# Side-chain changes in a minibinder against a bacterial nucleotidyltransferase

The target is a bacterial nucleotidyltransferase, or possibly one domain of it: MLLLHDIFNSIQKIETYTRDMSFDIFIQDDKTTDAVIRNFEVIGEAANQLPELFCEQNPHIQWRRMADFRNVLVHKYFGVDLQLVWEITQYNLPELKQQIAALLS

The starting binder is a 67-residue miniprotein: MLERFYERAREVMRTMSADELREFREAFIEDFASLRDFLGLGPDNPEAVAILDAFHADVDRLIRERQ

Here is the predicted structure of the unmutated complex.
Amino acid sequence: MLLLHDIFNSIQKIETYTRDMSFDIFIQDDKTTDAVIRNFEVIGEAANQLPELFCEQNPHIQWRRMADFRNVLVHKYFGVDLQLVWEITQYNLPELKQQIAALLS
Amino acid sequence: MLERFYERAREVMRTMSADELREFREAFIEDFASLRDFLGLGPDNPEAVAILDAFHADVDRLIRERQ
């Protein structure tokens, strides 16, 4: 329950921070990109802590992809993949938000 | 997206020493596998295999040149 609220709240923060931005504005705004990355890490950590049985009971949600957000977005030698961050924010997060909301309702 | 990830690796490798390339090889393998899996692709995906083969060849060549 608490972990799901952490996921939902972090998705909401990402959406708020990026509202009305273009990609070009996003990549130039270090404060926003840092905040977005931080919230993806919160999502990933929360998803990683969910009980395995709970995740198995909800197989339509891509729990492993959430747990892997940090691993695919932040790299030792490449830094942050801002294009991938943006693509996930714009094209994956809306569906994920609806899926998590359904579990909380 | 796999191709873009490899292009970024090639950029970073331009300035690496041979020792840095040896460490980078291990990091790239892990990061590339994570991205491949994130995209829903298996380890036998033809594009993924071709990129890894090219990557290993690049690293081997650069290590020989910079050693």

The binder meets the target mainly through two helices. Its first helix faces the target's His75, Phe78, Asp81 and Gln83. Its second runs from the target's loop at His75, Tyr77 and Phe78 to a helical surface formed by Arg65, Phe69, Val72 and Ile88.

All structures here are computed, as is every verdict on whether a change helps, harms or leaves binding alone. Each step alters the current lead, initially the starting binder, and is compared with it.

## Step 1: Phe38Val

Phe38Val has a negative predicted effect. The binder's Phe38, on the second helix, rests against the target's Arg65, Phe69, Val72 and Ile88 and makes a backbone hydrogen bond to Arg65. With valine, the binder cannot be placed reliably, probably because so short a side chain cannot cover this largely nonpolar patch.

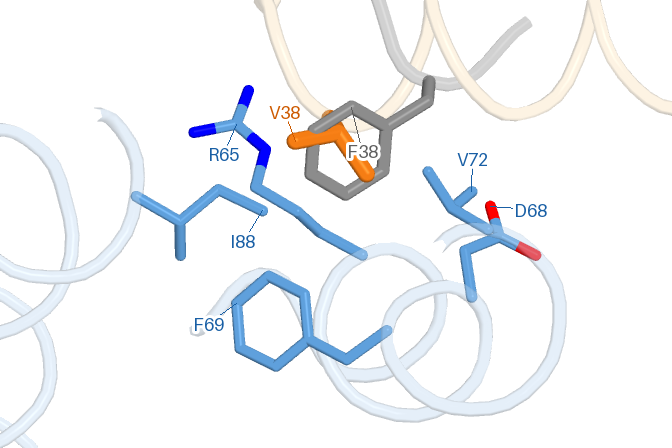
Phe38Val, with the old side chain in gray, the new one in orange, and the target's Arg65, Asp68, Phe69, Val72 and Ile88 in blue. Only one of the repeated predictions is pictured each time, with dashes for its possible hydrogen bonds; the text goes by what most predictions agree on, which may be fewer bonds.

## Step 2: Phe24Leu

Phe24Leu is predicted to be about neutral. On the second helix, leucine touches the target's Tyr77 and Phe78 as phenylalanine did, so an aromatic ring seems dispensable here. The binder's Glu23 gains a hydrogen bond to Tyr77, while its Arg8 loses a salt bridge to Asp81 and its Val12 leaves Phe78. The starting binder remains the lead.

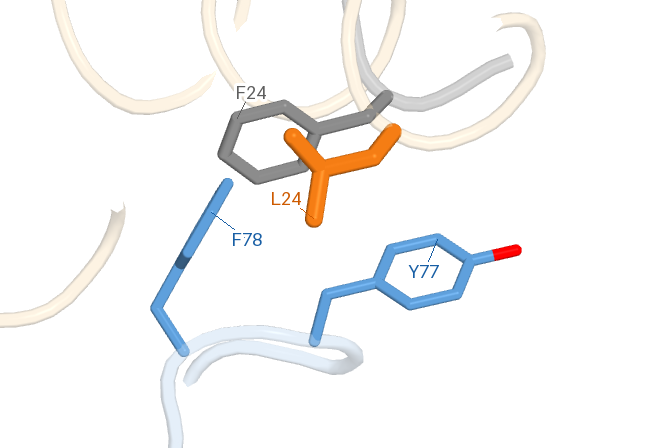
Phe24Leu beside the target's Tyr77 and Phe78.

## Step 3: Ser34Asn/Leu39Arg

For Ser34Asn/Leu39Arg, the predicted effect is positive, and both second-helix changes are carried forward. Ser34 only grazed the target's Val72, and asparagine grazes Asn71 and Val72. Leu39 had no consistent partner, whereas arginine forms a salt bridge with the target's Glu87. The binder's Met1 and Ala9 lose their packing with Leu84 and Phe78, respectively. The new charge pair is a plausible source of the gain, but neither change is tested alone.

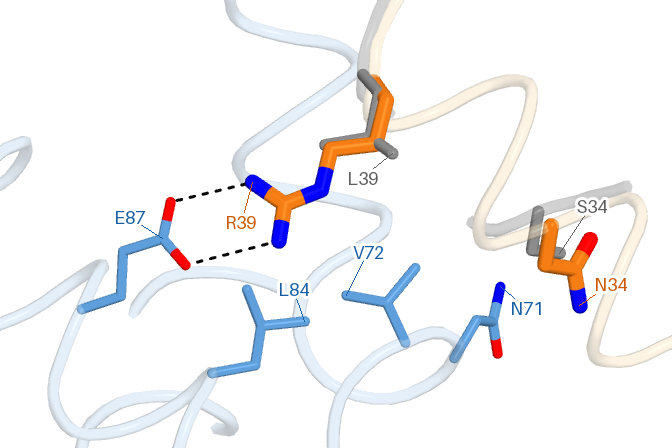
Ser34Asn/Leu39Arg with the target's Asn71, Val72, Leu84 and Glu87.

## Step 4: Asp31Pro

Asp31Pro has a strongly negative predicted effect. Asp31, in the second helix, lies against the target's His75 and hydrogen-bonds to it. Proline cannot reproduce that bond and tends to disrupt helices. Either could explain why the modelled complex becomes uncertain.

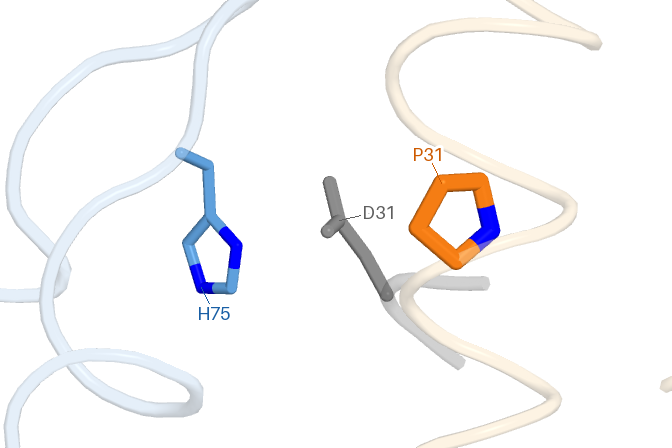
Asp31Pro laid onto the earlier design's pose, near the target's His75.

## Step 5: Phe38Ile

With Phe38Ile, the prediction is strongly negative, and no dependable binding arrangement emerges. Isoleucine is larger than valine but lacks the broad, flat face that phenylalanine presents to the target's patch around Phe69 and Val72. Hydrophobicity alone appears insufficient.

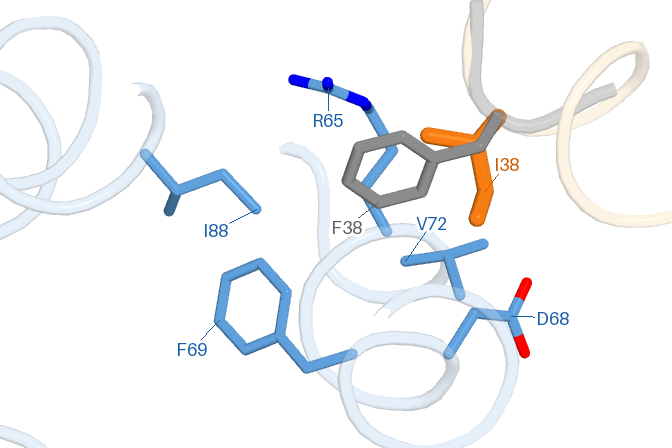
Phe38Ile laid onto the earlier design's pose, among the target's Arg65, Asp68, Phe69, Val72 and Ile88.

## Step 6: Phe5Tyr/Ala9Thr

The predicted effect of Phe5Tyr/Ala9Thr is strongly negative. In the lead's first helix, Phe5 sits against the target's His75 and Phe78, and Ala9 just brushes Phe78. Both changes add bulk and a hydroxyl near these rings, and the binder's placement becomes unreliable. This step cannot separate their contributions.

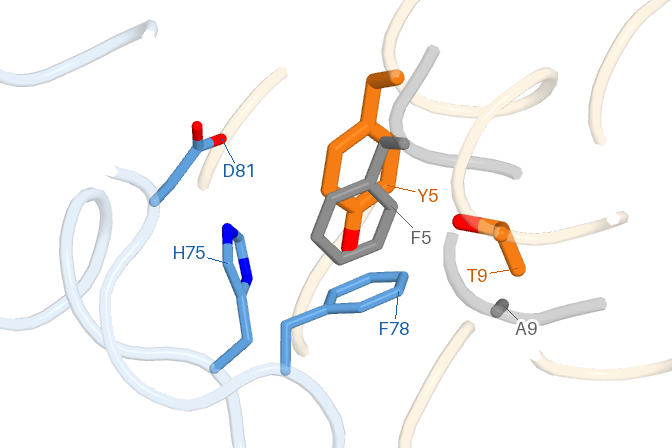
Phe5Tyr/Ala9Thr with the target's His75, Phe78 and Asp81.

## Step 7: Phe38Gln

Phe38Gln gives a strongly negative prediction, with no trustworthy model of the complex. Glutamine has length, but its flexible chain and polar amide are probably a poor substitute for a ring against the target's Phe69, Val72 and Ile88.

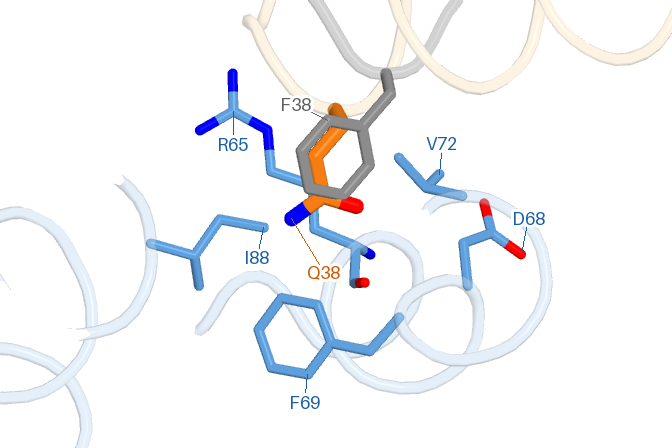
Phe38Gln among the target's Arg65, Asp68, Phe69, Val72 and Ile88.

## Step 8: Phe38His

For Phe38His, the predicted effect is strongly negative, and the binder's position is again unresolved. Histidine keeps a flat ring, though a smaller, more polar one. Together, the four replacements suggest that this patch of the target needs both size and nonpolar surface.

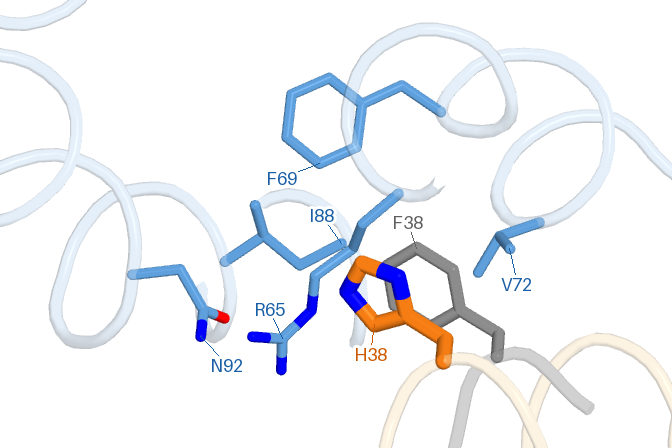
Phe38His among the target's Arg65, Phe69, Val72, Ile88 and Asn92.

## Step 9: Val12Ser

Val12Ser is negative in its predicted effect. Val12, on the first helix, leans on the target's Phe78, whereas serine only skims Tyr77 and Phe78. The binder's Ala9 regains contact with Phe78, but apparently does not make up for valine's lost nonpolar bulk.

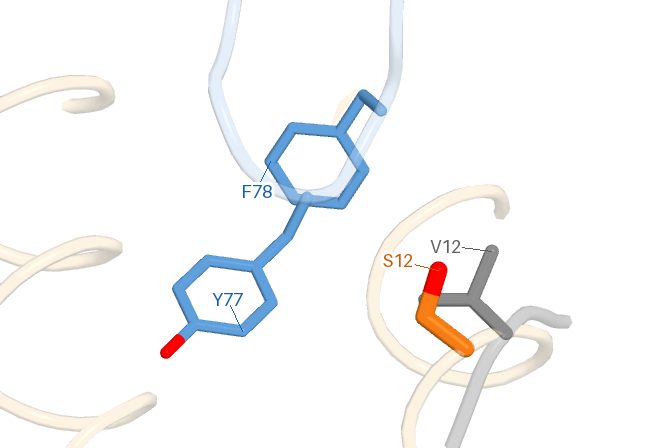
Val12Ser beside the target's Tyr77 and Phe78.

## Step 10: Arg4His

Arg4His has a positive predicted effect and joins the lead. Near the start of the first helix, Arg4 formed a salt bridge with the target's Asp81 and a hydrogen bond with Gln83. Histidine hydrogen-bonds to Asp81 and still lies against Gln83. Elsewhere in the binder, Phe38 gains contact with Leu84 but loses its backbone bond to Arg65, and Arg8 loses its salt bridge to Asp81.

The contacts do not clearly explain the gain, though they show that a design can give up salt bridges and still be favored.

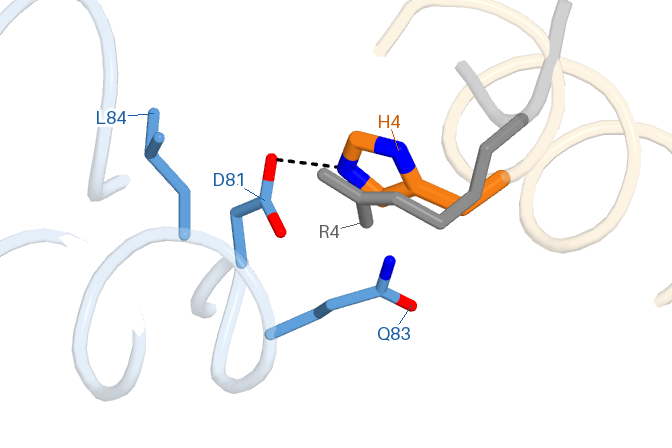
Arg4His with the target's Asp81, Gln83 and Leu84.

## Step 11: Glu23Met

The prediction for Glu23Met is negative. In the current lead, Glu23 on the second helix hydrogen-bonds to the target's Tyr77, which methionine scarcely reaches. The binder's Phe38 also trades its Leu84 contact for the backbone bond to Arg65. A good hydrogen-bond acceptor seems to suit this side of Tyr77 better than a nonpolar chain.

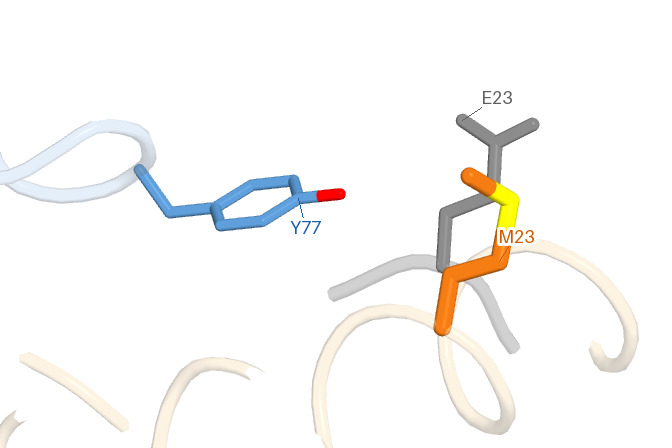
Glu23Met beside the target's Tyr77.

## Step 12: Asp31Ala

Asp31Ala produces a strongly negative predicted effect and leaves the binding geometry in doubt. Alanine, unlike proline, is comfortable in helices. The result therefore points to the loss of aspartate's side chain, and its hydrogen bond to the target's His75, as the likely cause.

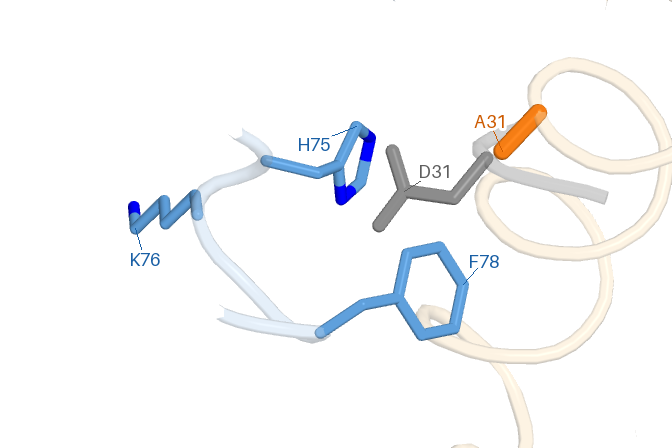
Asp31Ala near the target's His75, Lys76 and Phe78.

## Step 13: Phe5Trp

For Phe5Trp, the computed effect is strongly negative, and the binder has no well-defined placement. Tryptophan is aromatic, but its double ring may be too large for the space that phenylalanine occupies beside the target's His75 and Phe78.

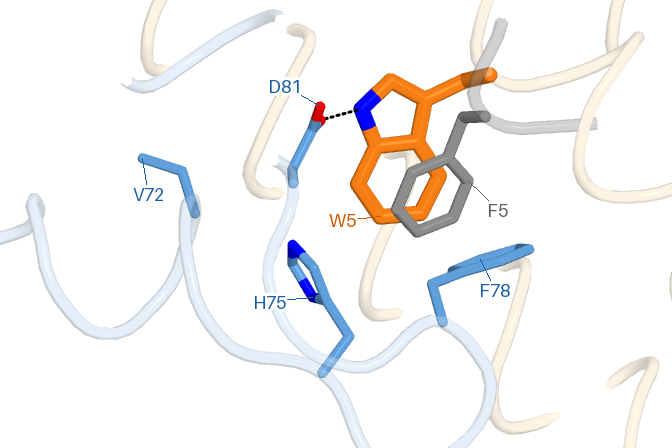
Phe5Trp with the target's Val72, His75, Phe78 and Asp81.

## Step 14: Phe5Tyr

On its own, Phe5Tyr has a negative predicted effect. Tyrosine keeps the contacts with the target's His75 and Phe78, but the binder's Glu23 loses its bond to Tyr77 and its Phe38 leaves Leu84. Even an added hydroxyl may shift how the binder sits. The setback is milder than in step 6, although the lead has changed since then, so the difference cannot be assigned firmly to Ala9Thr.

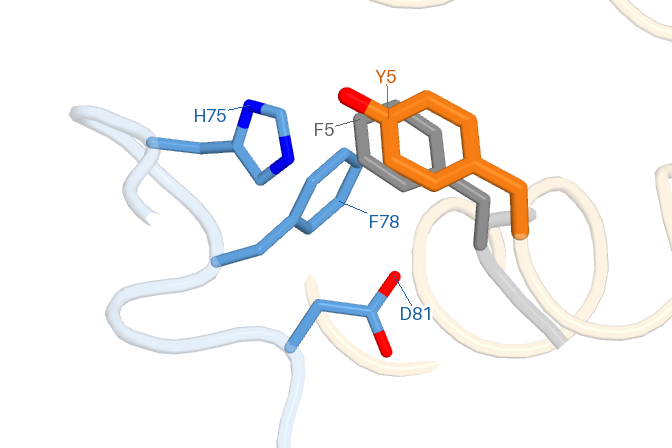
Phe5Tyr with the target's His75, Phe78 and Asp81.

## Step 15: Val12Ala

Val12Ala yields a negative prediction. Alanine still touches the target's Phe78. The binder's Arg8 gains a hydrogen bond to the backbone of Val80, while its Phe38 loses Leu84. Since both alanine and serine fall short, valine's size probably matters as well as its nonpolar character.

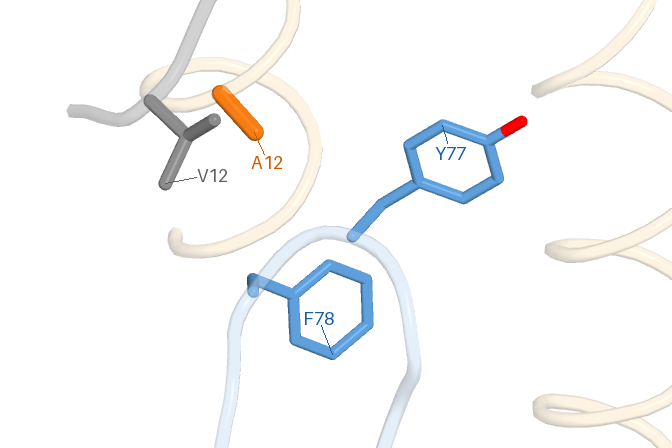
Val12Ala beside the target's Tyr77 and Phe78.

## Step 16: Phe24Ala

The predicted effect of Phe24Ala is strongly positive, and the variant becomes the current lead. Phenylalanine touched the target's Tyr77 and Phe78, while alanine touches only Tyr77. The binder's Phe38 recovers its backbone hydrogen bond to Arg65.

The contacts alone do not account for so large a gain. One possibility is that a small side chain lets the helix settle more comfortably against the target's loop, whereas leucine, neutral in an earlier lead, is still too bulky to offer that relief.

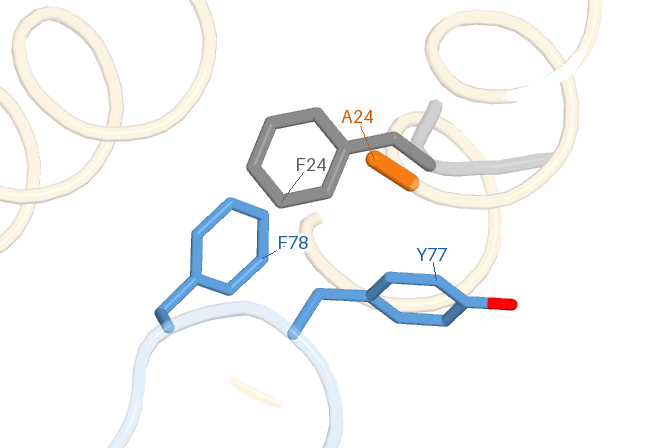
Phe24Ala beside the target's Tyr77 and Phe78.

## Step 17: Asp31Tyr

With Asp31Tyr, the predicted effect is strongly negative. Tyrosine lies against the target's Val72, His75 and Phe78 and hydrogen-bonds to the Val72 backbone, but the bond to His75 is gone. The binder's Arg8 regains its salt bridge to Asp81 and its Val12 reaches Tyr77, while its Phe5, Glu23 and Phe38 lose interactions with His75, Tyr77 and Leu84, respectively. The large ring appears to rearrange the interface without replacing what aspartate supplies.

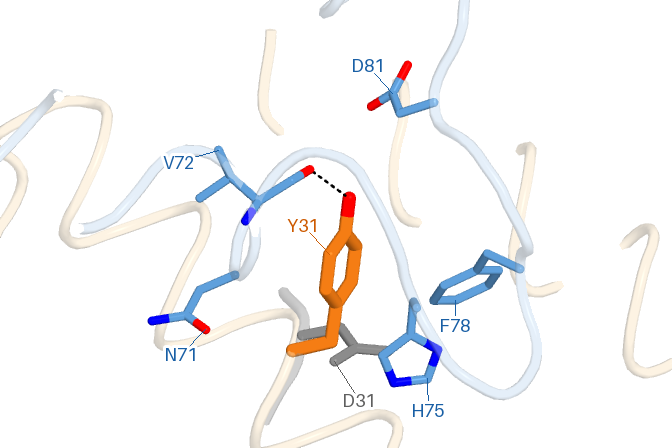
Asp31Tyr with the target's Asn71, Val72, His75, Phe78 and Asp81.

## Step 18: Leu35Ile

Leu35Ile is strongly negative in the prediction. Leu35, on the second helix, only lightly touches the target's Val72 and Leu84. Isoleucine presses against Val72 and His75, and the binder's His4 loses its hydrogen bond to Asp81. Branching next to the backbone may crowd the site or strain the helix, but the contacts leave the size of the drop unexplained.

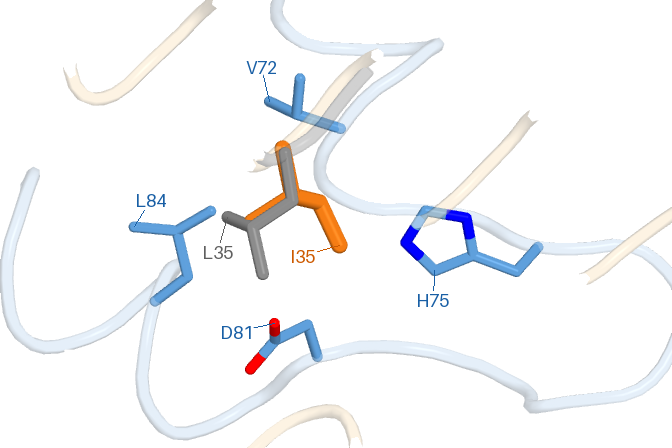
Leu35Ile with the target's Val72, His75, Asp81 and Leu84.

## The resulting design

The best design overall is the lead from step 16, carrying Arg4His/Phe24Ala/Ser34Asn/Leu39Arg. It is predicted to bind far better than the starting binder, and its interface is modelled with confidence.

Its sequence is: MLEHFYERAREVMRTMSADELREAREAFIEDFANLRDFRGLGPDNPEAVAILDAFHADVDRLIRERQ

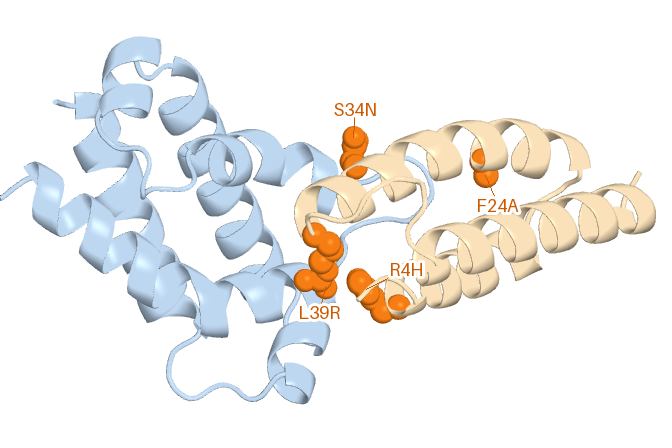
The whole final complex, with the target in pale blue, the binder in pale orange, and side chains that differ from the start as orange spheres.

## What this target wants from a binder

The predictions favor an interface built on the binder's Phe38, Asp31 and Phe5. Position 38 needs a large nonpolar ring for the target's Arg65, Phe69, Val72, Leu84 and Ile88. Position 31 needs aspartate's compact hydrogen-bonding partnership with the target's His75, and position 5 prefers phenylalanine beside His75 and Phe78.

Around the target's Tyr77 and Phe78, the predictions favor valine at binder position 12, a hydrogen-bonding glutamate at 23 and a small alanine at 24. Histidine at binder position 4 suits the target's Asp81 and Gln83. Arginine at 39 complements the target's Glu87, though its benefit is seen only together with Asn34.

The changes to avoid in the binder are smaller or polar residues at 38 and 12, larger rings at 5, loss of the carboxylate at 31 or 23, and isoleucine at 35. In these models, added contact is no guarantee of improvement, and trimming a side chain that already touches the target can bring a large predicted gain.